Researcher: The target is a nucleotidyl transferase AbiEii/AbiGii toxin family protein from Actinomycetes, possibly a single domain of it.

Target sequence: MEIGPVVHLDDVAGGKVEALFTRAEVRDLIDVDALLNAGRFTRERLLDLASSRDLGFDHAVFAQMLSALELYPDDEFLAYGLSERDVHRLRSRFYDWQSELSDK

Starting minibinder: NKKEEMMIRVLKELWEKVEKVAESGDEEEAKEALKAAKEFVEEVENSSGDFFFKLMIRLEVYMVIHELNKLLAEMAMQ

Computed backbone of the complex, before any changes:
């Protein structure tokens, strides 16, 4: 079985992080969290991919955009099929990431 | 509410500056706009008002900052 080009998968991942960075909607949060949970990408790799696609990408600005989580009640995430437990874990992971980025 | 209307007006002015910079390619205008955006974020954070409204404004200003960073980086490549 032939493996598809790694560049294509990287392009998709970079695009998802860029969407989160530029608009920070519920779907963007869910998509990026799914990329990390799938085990194919680390936080650092996702940031590198976003930086390579977007000359304006900035870790500190990205950290600030993660505060968008506070705009969205759980129901918005549940509408995408996540359980309440899924949403709790998603919020925890993003807040941890935000804290890590803000300390640097 | 008049404070909220003022914040929206300032945000609109910032986006107009971004558009002007994108058309002109003027690096000094971009830096001035960036400084104005960062100062406005601080003003919003320090102001009294509804938490969620202020958060929405801050996120929009960070979108402005992102676009200005992008424009400045593009200018540096020329």
């Amino acid at each position: 079985m032939e493996i598809g080009p790694v560049v294509h998968l990287d392009d998709v991942a970079g695009g998802k992080v860029e969407a989160l960075f530029t608009r920070a909607e519920v779907r963007d949060l869910i998509d990026v969290d799914a990329l990390l949970n799938a085990g194919r990408f680390t936080r650092e790799r996702l940031l590198d991919l976003a930086s390579s696609r977007d000359l304006g990408f900035d870790h500190a600005v990205f950290a600030q955009m993660l505060s968008a989580l506070e705009l969205y009640p759980d129901d918005e995430f549940l509408a995408y099929g996540l359980s309440e437990r899924d949403v709790h874990r998603l919020r925890s992971r993003f807040y941890d990431w935000q804290s890590e980025l803000s300390d640097k | 509410n008049k404070k909220e209307e003022m914040m929206i007006r300032v945000l609109k002015e910032l986006w107009e500056k971004v558009e002007k910079v994108a058309e002109s390619g003027d690096e000094e205008e971009a830096k001035e706009a960036l400084k104005a955006a960062k100062e406005f974020v601080e003003e919003v954070e320090n102001s009294s008002g509804d938490f969620f409204f202020k958060l929405m404004i801050r996120l929009e200003v960070y979108m402005v900052i992102h676009e200005l960073n992008k424009l400045l980086a593009e200018m540096a490549m020329q």

Modeller: All the structures and binding effects here, however plausible, are computed rather than measured.

Researcher: The first step pairs Leu55→Lys with Tyr62→Phe in the binder. Should I worry about binding?

Modeller: No, predicted binding is about the same. Both sit on the binder's third helix. Lys55 keeps leucine's contact with target Leu71 and adds a salt bridge to target Glu70, while Phe62 lies against target Val61 and Gln64 as tyrosine does. Binder His66 also gains a contact with target Thr22. The tyrosine hydroxyl looks dispensable, though the two effects could cancel. The starting design remains the running best.

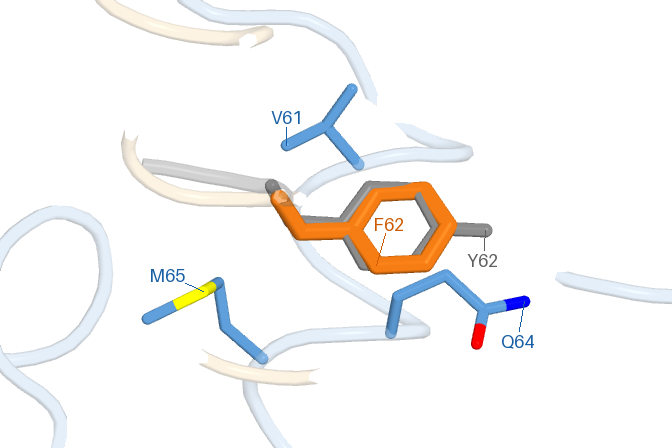
Tyr62→Phe beside target Val61, Gln64 and Met65, with the old side chain gray, the new one orange and target residues blue. Only one of the repeated predictions is pictured each time, with dashes for its possible hydrogen bonds; some don't hold up in repeat predictions, and the text doesn't count them.

Researcher: Summarise what binder Leu59→Ala does to binding.

Modeller: Predicted binding drops sharply, and the complex has no reliable pose. Leu59, on the third helix, nestles among target Met65, Ala68 and Leu71. Alanine's lone methyl probably cannot fill that hydrophobic patch, so the leucine stays.

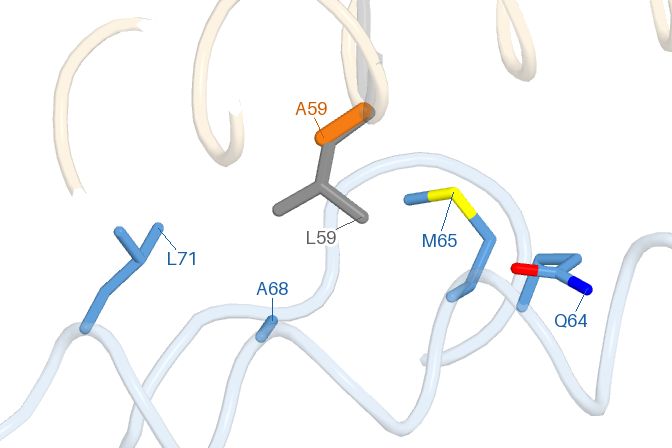
Leu59→Ala, overlaid on the earlier pose, near target Met65, Ala68 and Leu71.

Researcher: Does binder Glu29→Ala improve or worsen binding?

Modeller: Neither; it is predicted to be about neutral. This position on the second helix makes no lasting contact with the target as either residue, which likely explains why the charge matters so little. The running best is unchanged.

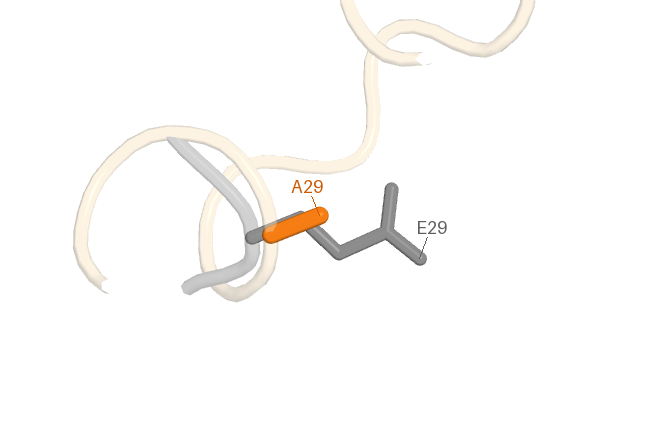
Glu29→Ala, with no target residue close enough to be drawn.

Researcher: How is binding affected by Arg58→Leu in the binder?

Modeller: Very negatively, in the prediction, with no dependable placement on the target. Arg58, on the third helix, only grazes target Gln64 and Ser67, so its contacts hardly explain such a loss. A long polar side chain may suit those polar neighbours better than leucine. Arg58 is retained.

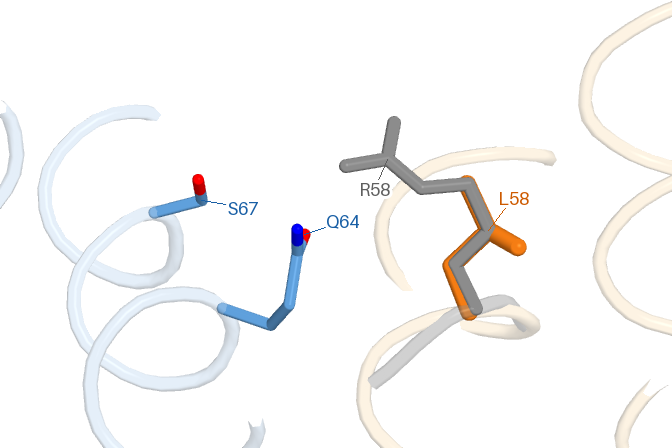
Arg58→Leu, overlaid on the earlier pose, near target Gln64 and Ser67.

Researcher: Suppose we introduce Met63→Arg on the binder's third helix. What happens?

Modeller: Predicted binding increases greatly. Methionine rests against target Arg23 and Met65. Arginine keeps the Met65 contact and hydrogen-bonds to the backbone of target Thr22 and Arg23. Its hydrocarbon stem can apparently stand in for methionine, while its guanidinium tip offers donors suited to backbone carbonyls. This becomes the running best.

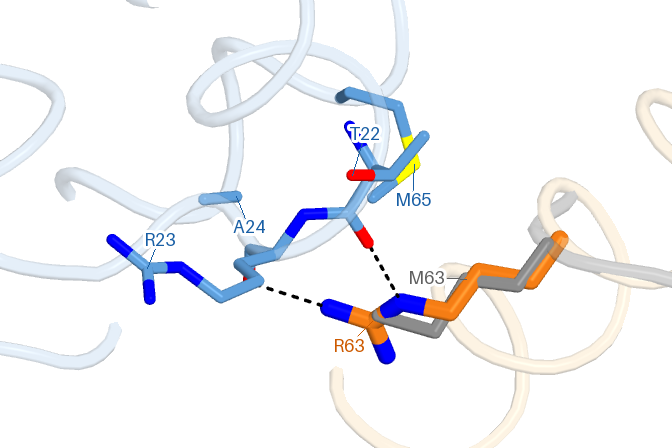
Met63→Arg with target Thr22, Arg23, Ala24 and Met65.

Researcher: Is the variant with Asn69→Arg, further along that helix, predicted to be the better binder?

Modeller: No, it is predicted to be worse. Asparagine only brushes the target around Gly56 and Asp58. Arginine forms a salt bridge with target Asp58 and hydrogen-bonds to the backbone of target Gly56 and Phe57, but binder Met77 loses its contact with target Leu55. Accommodating arginine may cost more in nearby packing than the new bonds repay. Asn69 stays.

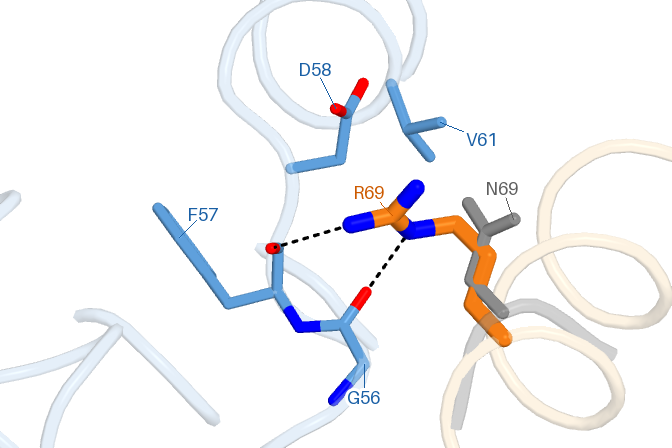
Asn69→Arg with target Gly56, Phe57, Asp58 and Val61.

Researcher: Should I be concerned about binder Tyr62→Ser?

Modeller: Yes, binding is predicted to worsen severely, and no convincing pose emerges. Tyrosine covers target Val61 and Gln64, whereas serine offers a hydroxyl without the ring. Since phenylalanine is tolerated in the first step, the broad nonpolar surface is probably what counts. The running best keeps Tyr62.

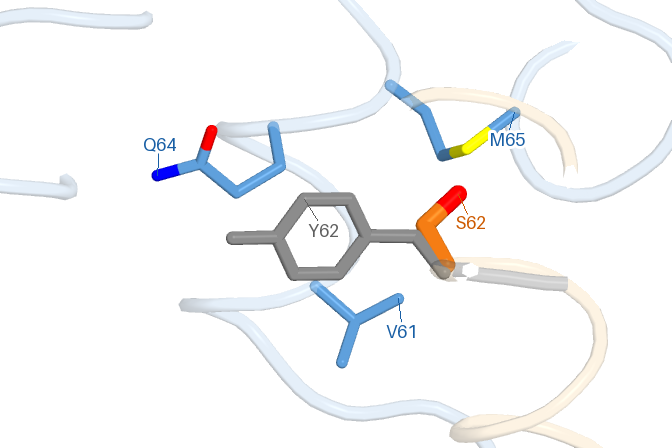
Tyr62→Ser, overlaid on the earlier pose, near target Val61, Gln64 and Met65.

Researcher: Sum up the consequence of binder Met56→Glu.

Modeller: Enhanced binding is predicted. In the running best, this third-helix methionine scarcely reaches target Leu71, while glutamate settles against it. Glutamate's methylene groups could touch the leucine and leave the carboxylate in water, although that one contact is an incomplete explanation. Glu56 joins Arg63 in the new running best.

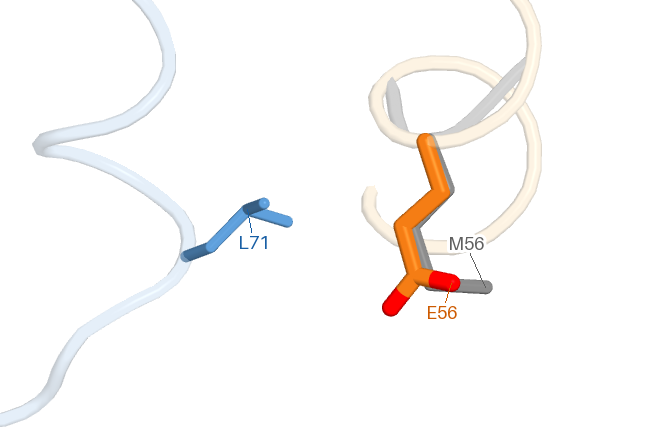
Met56→Glu beside target Leu71.

Researcher: Do binder Glu56→Asp and Ala73→Ile together help or hurt?

Modeller: They are predicted to hurt badly. The shorter aspartate almost loses touch with target Leu71. Ile73, late in the third helix, meets target Leu55 as alanine does, and binder Arg58 loses a hydrogen bond it makes to target Gln64 in the running best. Short reach at 56, crowding at 73 or the poorer helix propensity of both residues could be responsible. Neither substitution is kept.

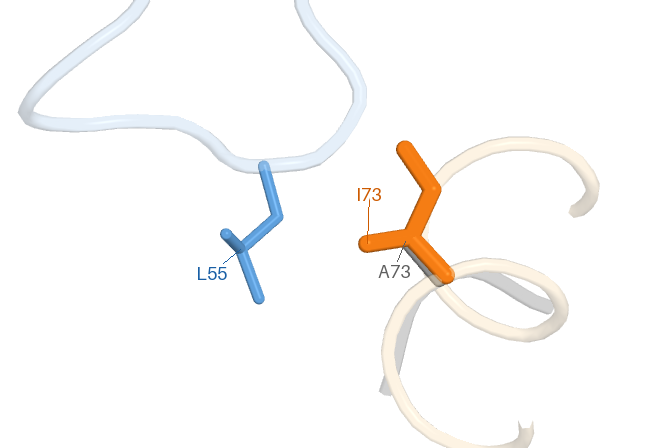
Ala73→Ile beside target Leu55.

Researcher: How does binding respond to Tyr62→Leu with His66→Ile in the binder?

Modeller: Negatively, according to the prediction. Leu62 still touches target Val61 and Gln64 and adds Met65. His66, one helical turn along, lies against target Phe21, Asp54 and Gly56 and hydrogen-bonds to Asp54. Isoleucine keeps Phe21 and Gly56 and gains Val61, but gives up Asp54. Binder Arg58 also loses its bond to target Gln64. The extra nonpolar contacts seem not to replace the polar ones, though neither substitution can be blamed alone. Both are left behind.

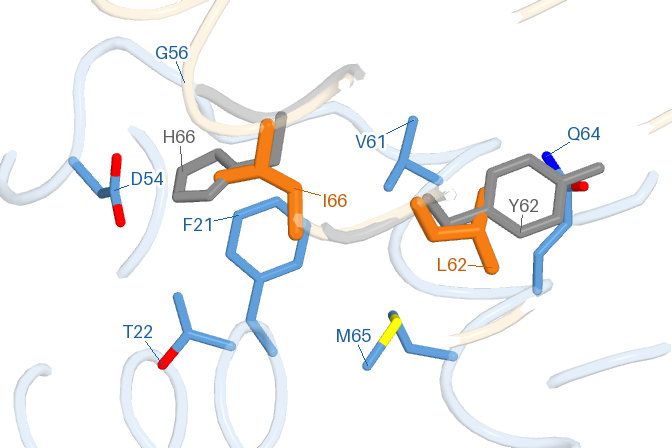
His66→Ile and Tyr62→Leu with target Phe21, Asp54, Gly56, Val61, Gln64 and Met65.

Researcher: What happens if binder Asn69→Arg goes in now that Glu56 is present?

Modeller: Predicted binding decreases steeply. Arginine trades asparagine's contact with target Gly56 for the salt bridge to target Asp58, this time without backbone hydrogen bonds. Binder Met77 again parts from target Leu55, and binder Arg58 loses its bond to target Gln64. In both backgrounds, the salt bridge seems to come at the expense of the surrounding fit. The running best stands.

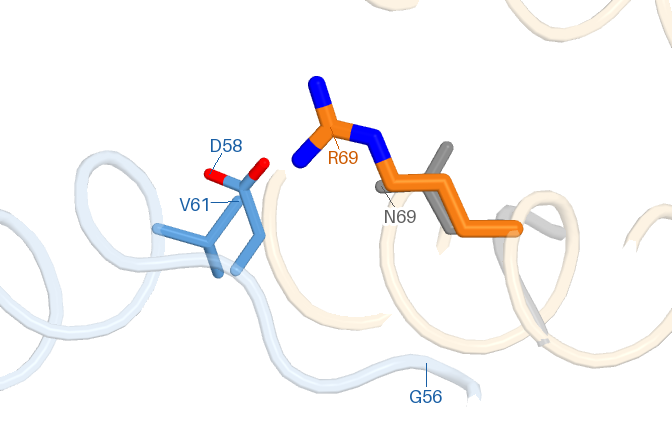
Asn69→Arg with target Gly56, Asp58 and Val61.

Researcher: Does binder Arg63→Lys come out ahead?

Modeller: No, it is predicted to bind less well. Lysine preserves the charge and the contact with target Met65, but not the hydrogen bonds to the backbone of target Thr22 and Arg23. Binder Lys70 picks up target Gly56, while binder Arg58's bond to target Gln64 disappears. This suggests that guanidinium's reach and multiple donors matter beyond the charge. Arg63 stays.

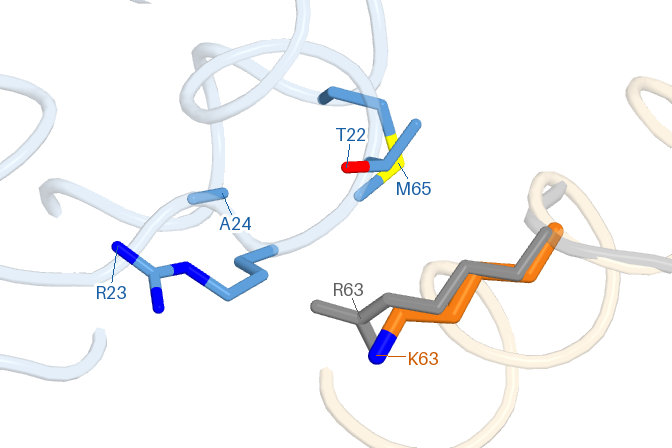
Arg63→Lys with target Thr22, Arg23, Ala24 and Met65.

Researcher: Is there reason to worry about binder Leu59→Phe combined with Asn69→Pro?

Modeller: Yes, predicted binding is far worse, and the binder cannot be placed with confidence. Phenylalanine may be too bulky for leucine's spot among target Met65, Ala68 and Leu71. Proline, replacing the asparagine beside target Gly56, lacks a backbone NH and could kink the helix. Either might suffice, and neither is carried forward.

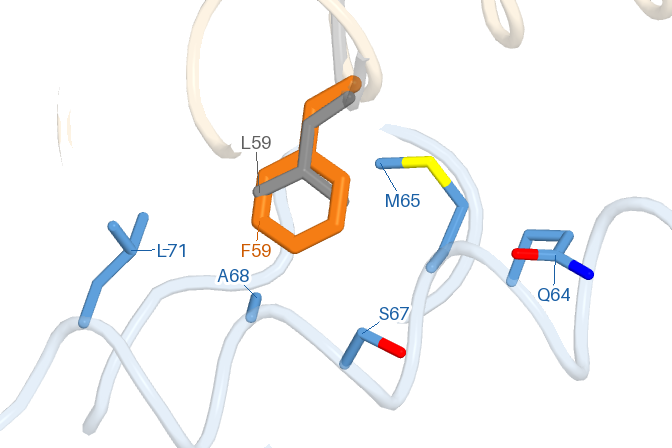
Leu59→Phe, overlaid on the earlier pose, near target Met65, Ala68 and Leu71.

Researcher: Summarise the effect of binder Tyr62→Glu plus Arg63→Lys.

Modeller: Greatly reduced binding is predicted, with no trustworthy pose. Lysine alone already forfeits the bonds to target Thr22 and Arg23. The deeper loss here suggests further harm from replacing the ring over target Val61 and Gln64 with a charged group, consistent with the serine result. The running best is unchanged.

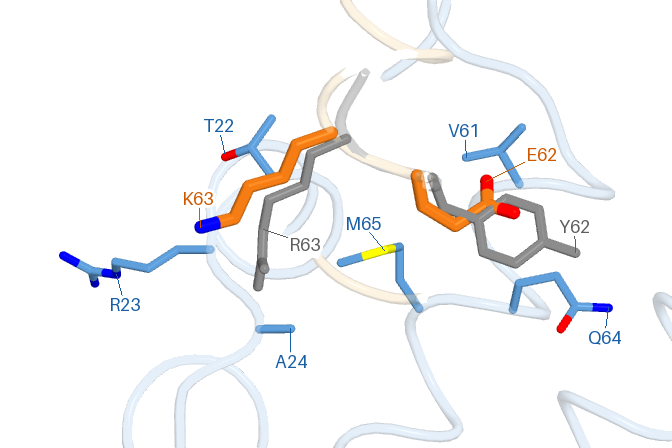
Arg63→Lys and Tyr62→Glu, overlaid on the earlier pose, near target Thr22, Arg23, Val61, Gln64 and Met65.

Researcher: Can you tell me whether binder Asn69→Gln improves or worsens binding?

Modeller: Neither; it looks neutral in the prediction. Where asparagine simply touches target Gly56, glutamine hydrogen-bonds to that residue's backbone and reaches target Asp58. A modest, uncharged amide appears to fit here, but the extra bond brings no clear benefit. Asn69 remains.

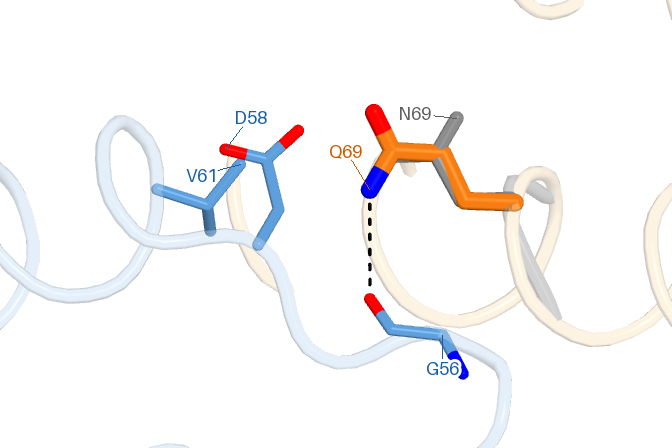
Asn69→Gln with target Gly56, Asp58 and Val61.

Researcher: How is binding affected by Lys17→Ala together with Phe52→Arg in the binder?

Modeller: Positively, the prediction says. Position 17, on the first helix, has no persistent target contact before or after. Phe52, early in the third helix, only skims target Glu70 and Leu71, whereas arginine lies against Leu71 and hydrogen-bonds to its backbone. That makes Arg52 the likelier contributor, though no variant separates the two. Both enter the running best.

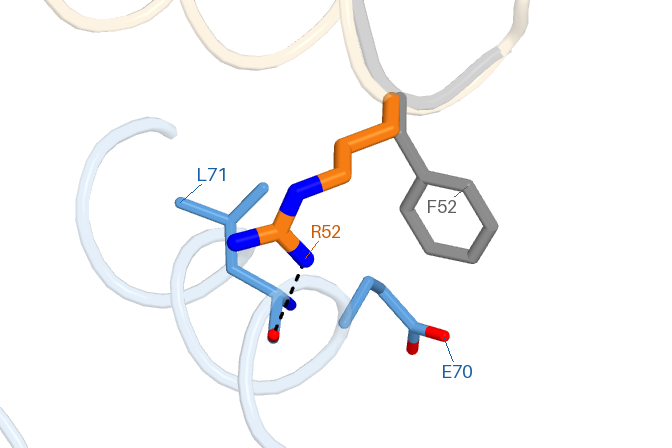
Phe52→Arg with target Glu70 and Leu71.

Researcher: And if we introduce binder Arg63→His?

Modeller: Predicted binding decreases. Histidine touches target Thr22 and Met65 but makes neither of arginine's backbone hydrogen bonds, probably because it is too short. Binder Asn69 gains a contact with target Gly56, evidently without making up the difference. Arg63 is kept.

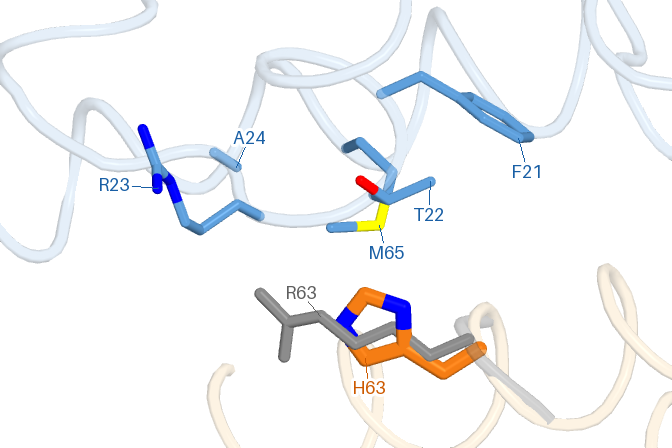
Arg63→His with target Phe21, Thr22, Arg23, Ala24 and Met65.

Researcher: Which design is best overall?

Modeller: The one carrying Lys17→Ala, Phe52→Arg, Met56→Glu and Met63→Arg. It is predicted to bind far better than the starting design, with a confidently modelled interface.

Final sequence: NKKEEMMIRVLKELWEAVEKVAESGDEEEAKEALKAAKEFVEEVENSSGDFRFKLEIRLEVYRVIHELNKLLAEMAMQ

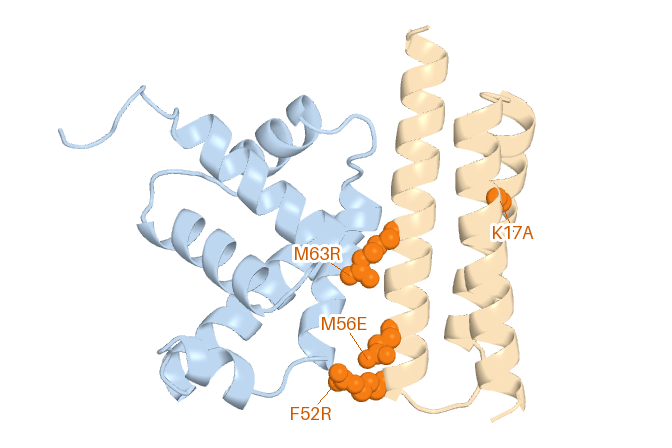
The whole final complex, with the target pale blue, the binder pale orange and side chains that differ from the start as orange spheres.

Researcher: What does this target want from a binder?

Modeller: The predictions favor an interface carried by the binder's third helix. At its centre, they favor leucine at 59 against target Met65, Ala68 and Leu71, an aromatic ring at 62 over target Val61 and Gln64, and arginine at 63 bonding to the backbone of target Thr22 and Arg23. Around target Leu71, they favor glutamate at 56 and probably arginine at 52, alongside the binder's Phe51 and Leu55, which touch target Glu70. Binder Arg58 is worth keeping despite its sparse contacts. So, less certainly, are His66, bonded to target Asp54, and Ala73 and Met77 against target Leu55. Binder position 69 suits asparagine or glutamine.

The predictions argue against alanine at 59, leucine at 58, small or acidic residues at 62, lysine or histidine at 63, and arginine at 69. Aspartate at 56, isoleucine at 66 or 73, leucine at 62, phenylalanine at 59 and proline at 69 are suspect, but appear only in pairs. An added salt bridge or hydrogen bond is not enough in itself; the modelled gains seem to come where the surrounding fit survives.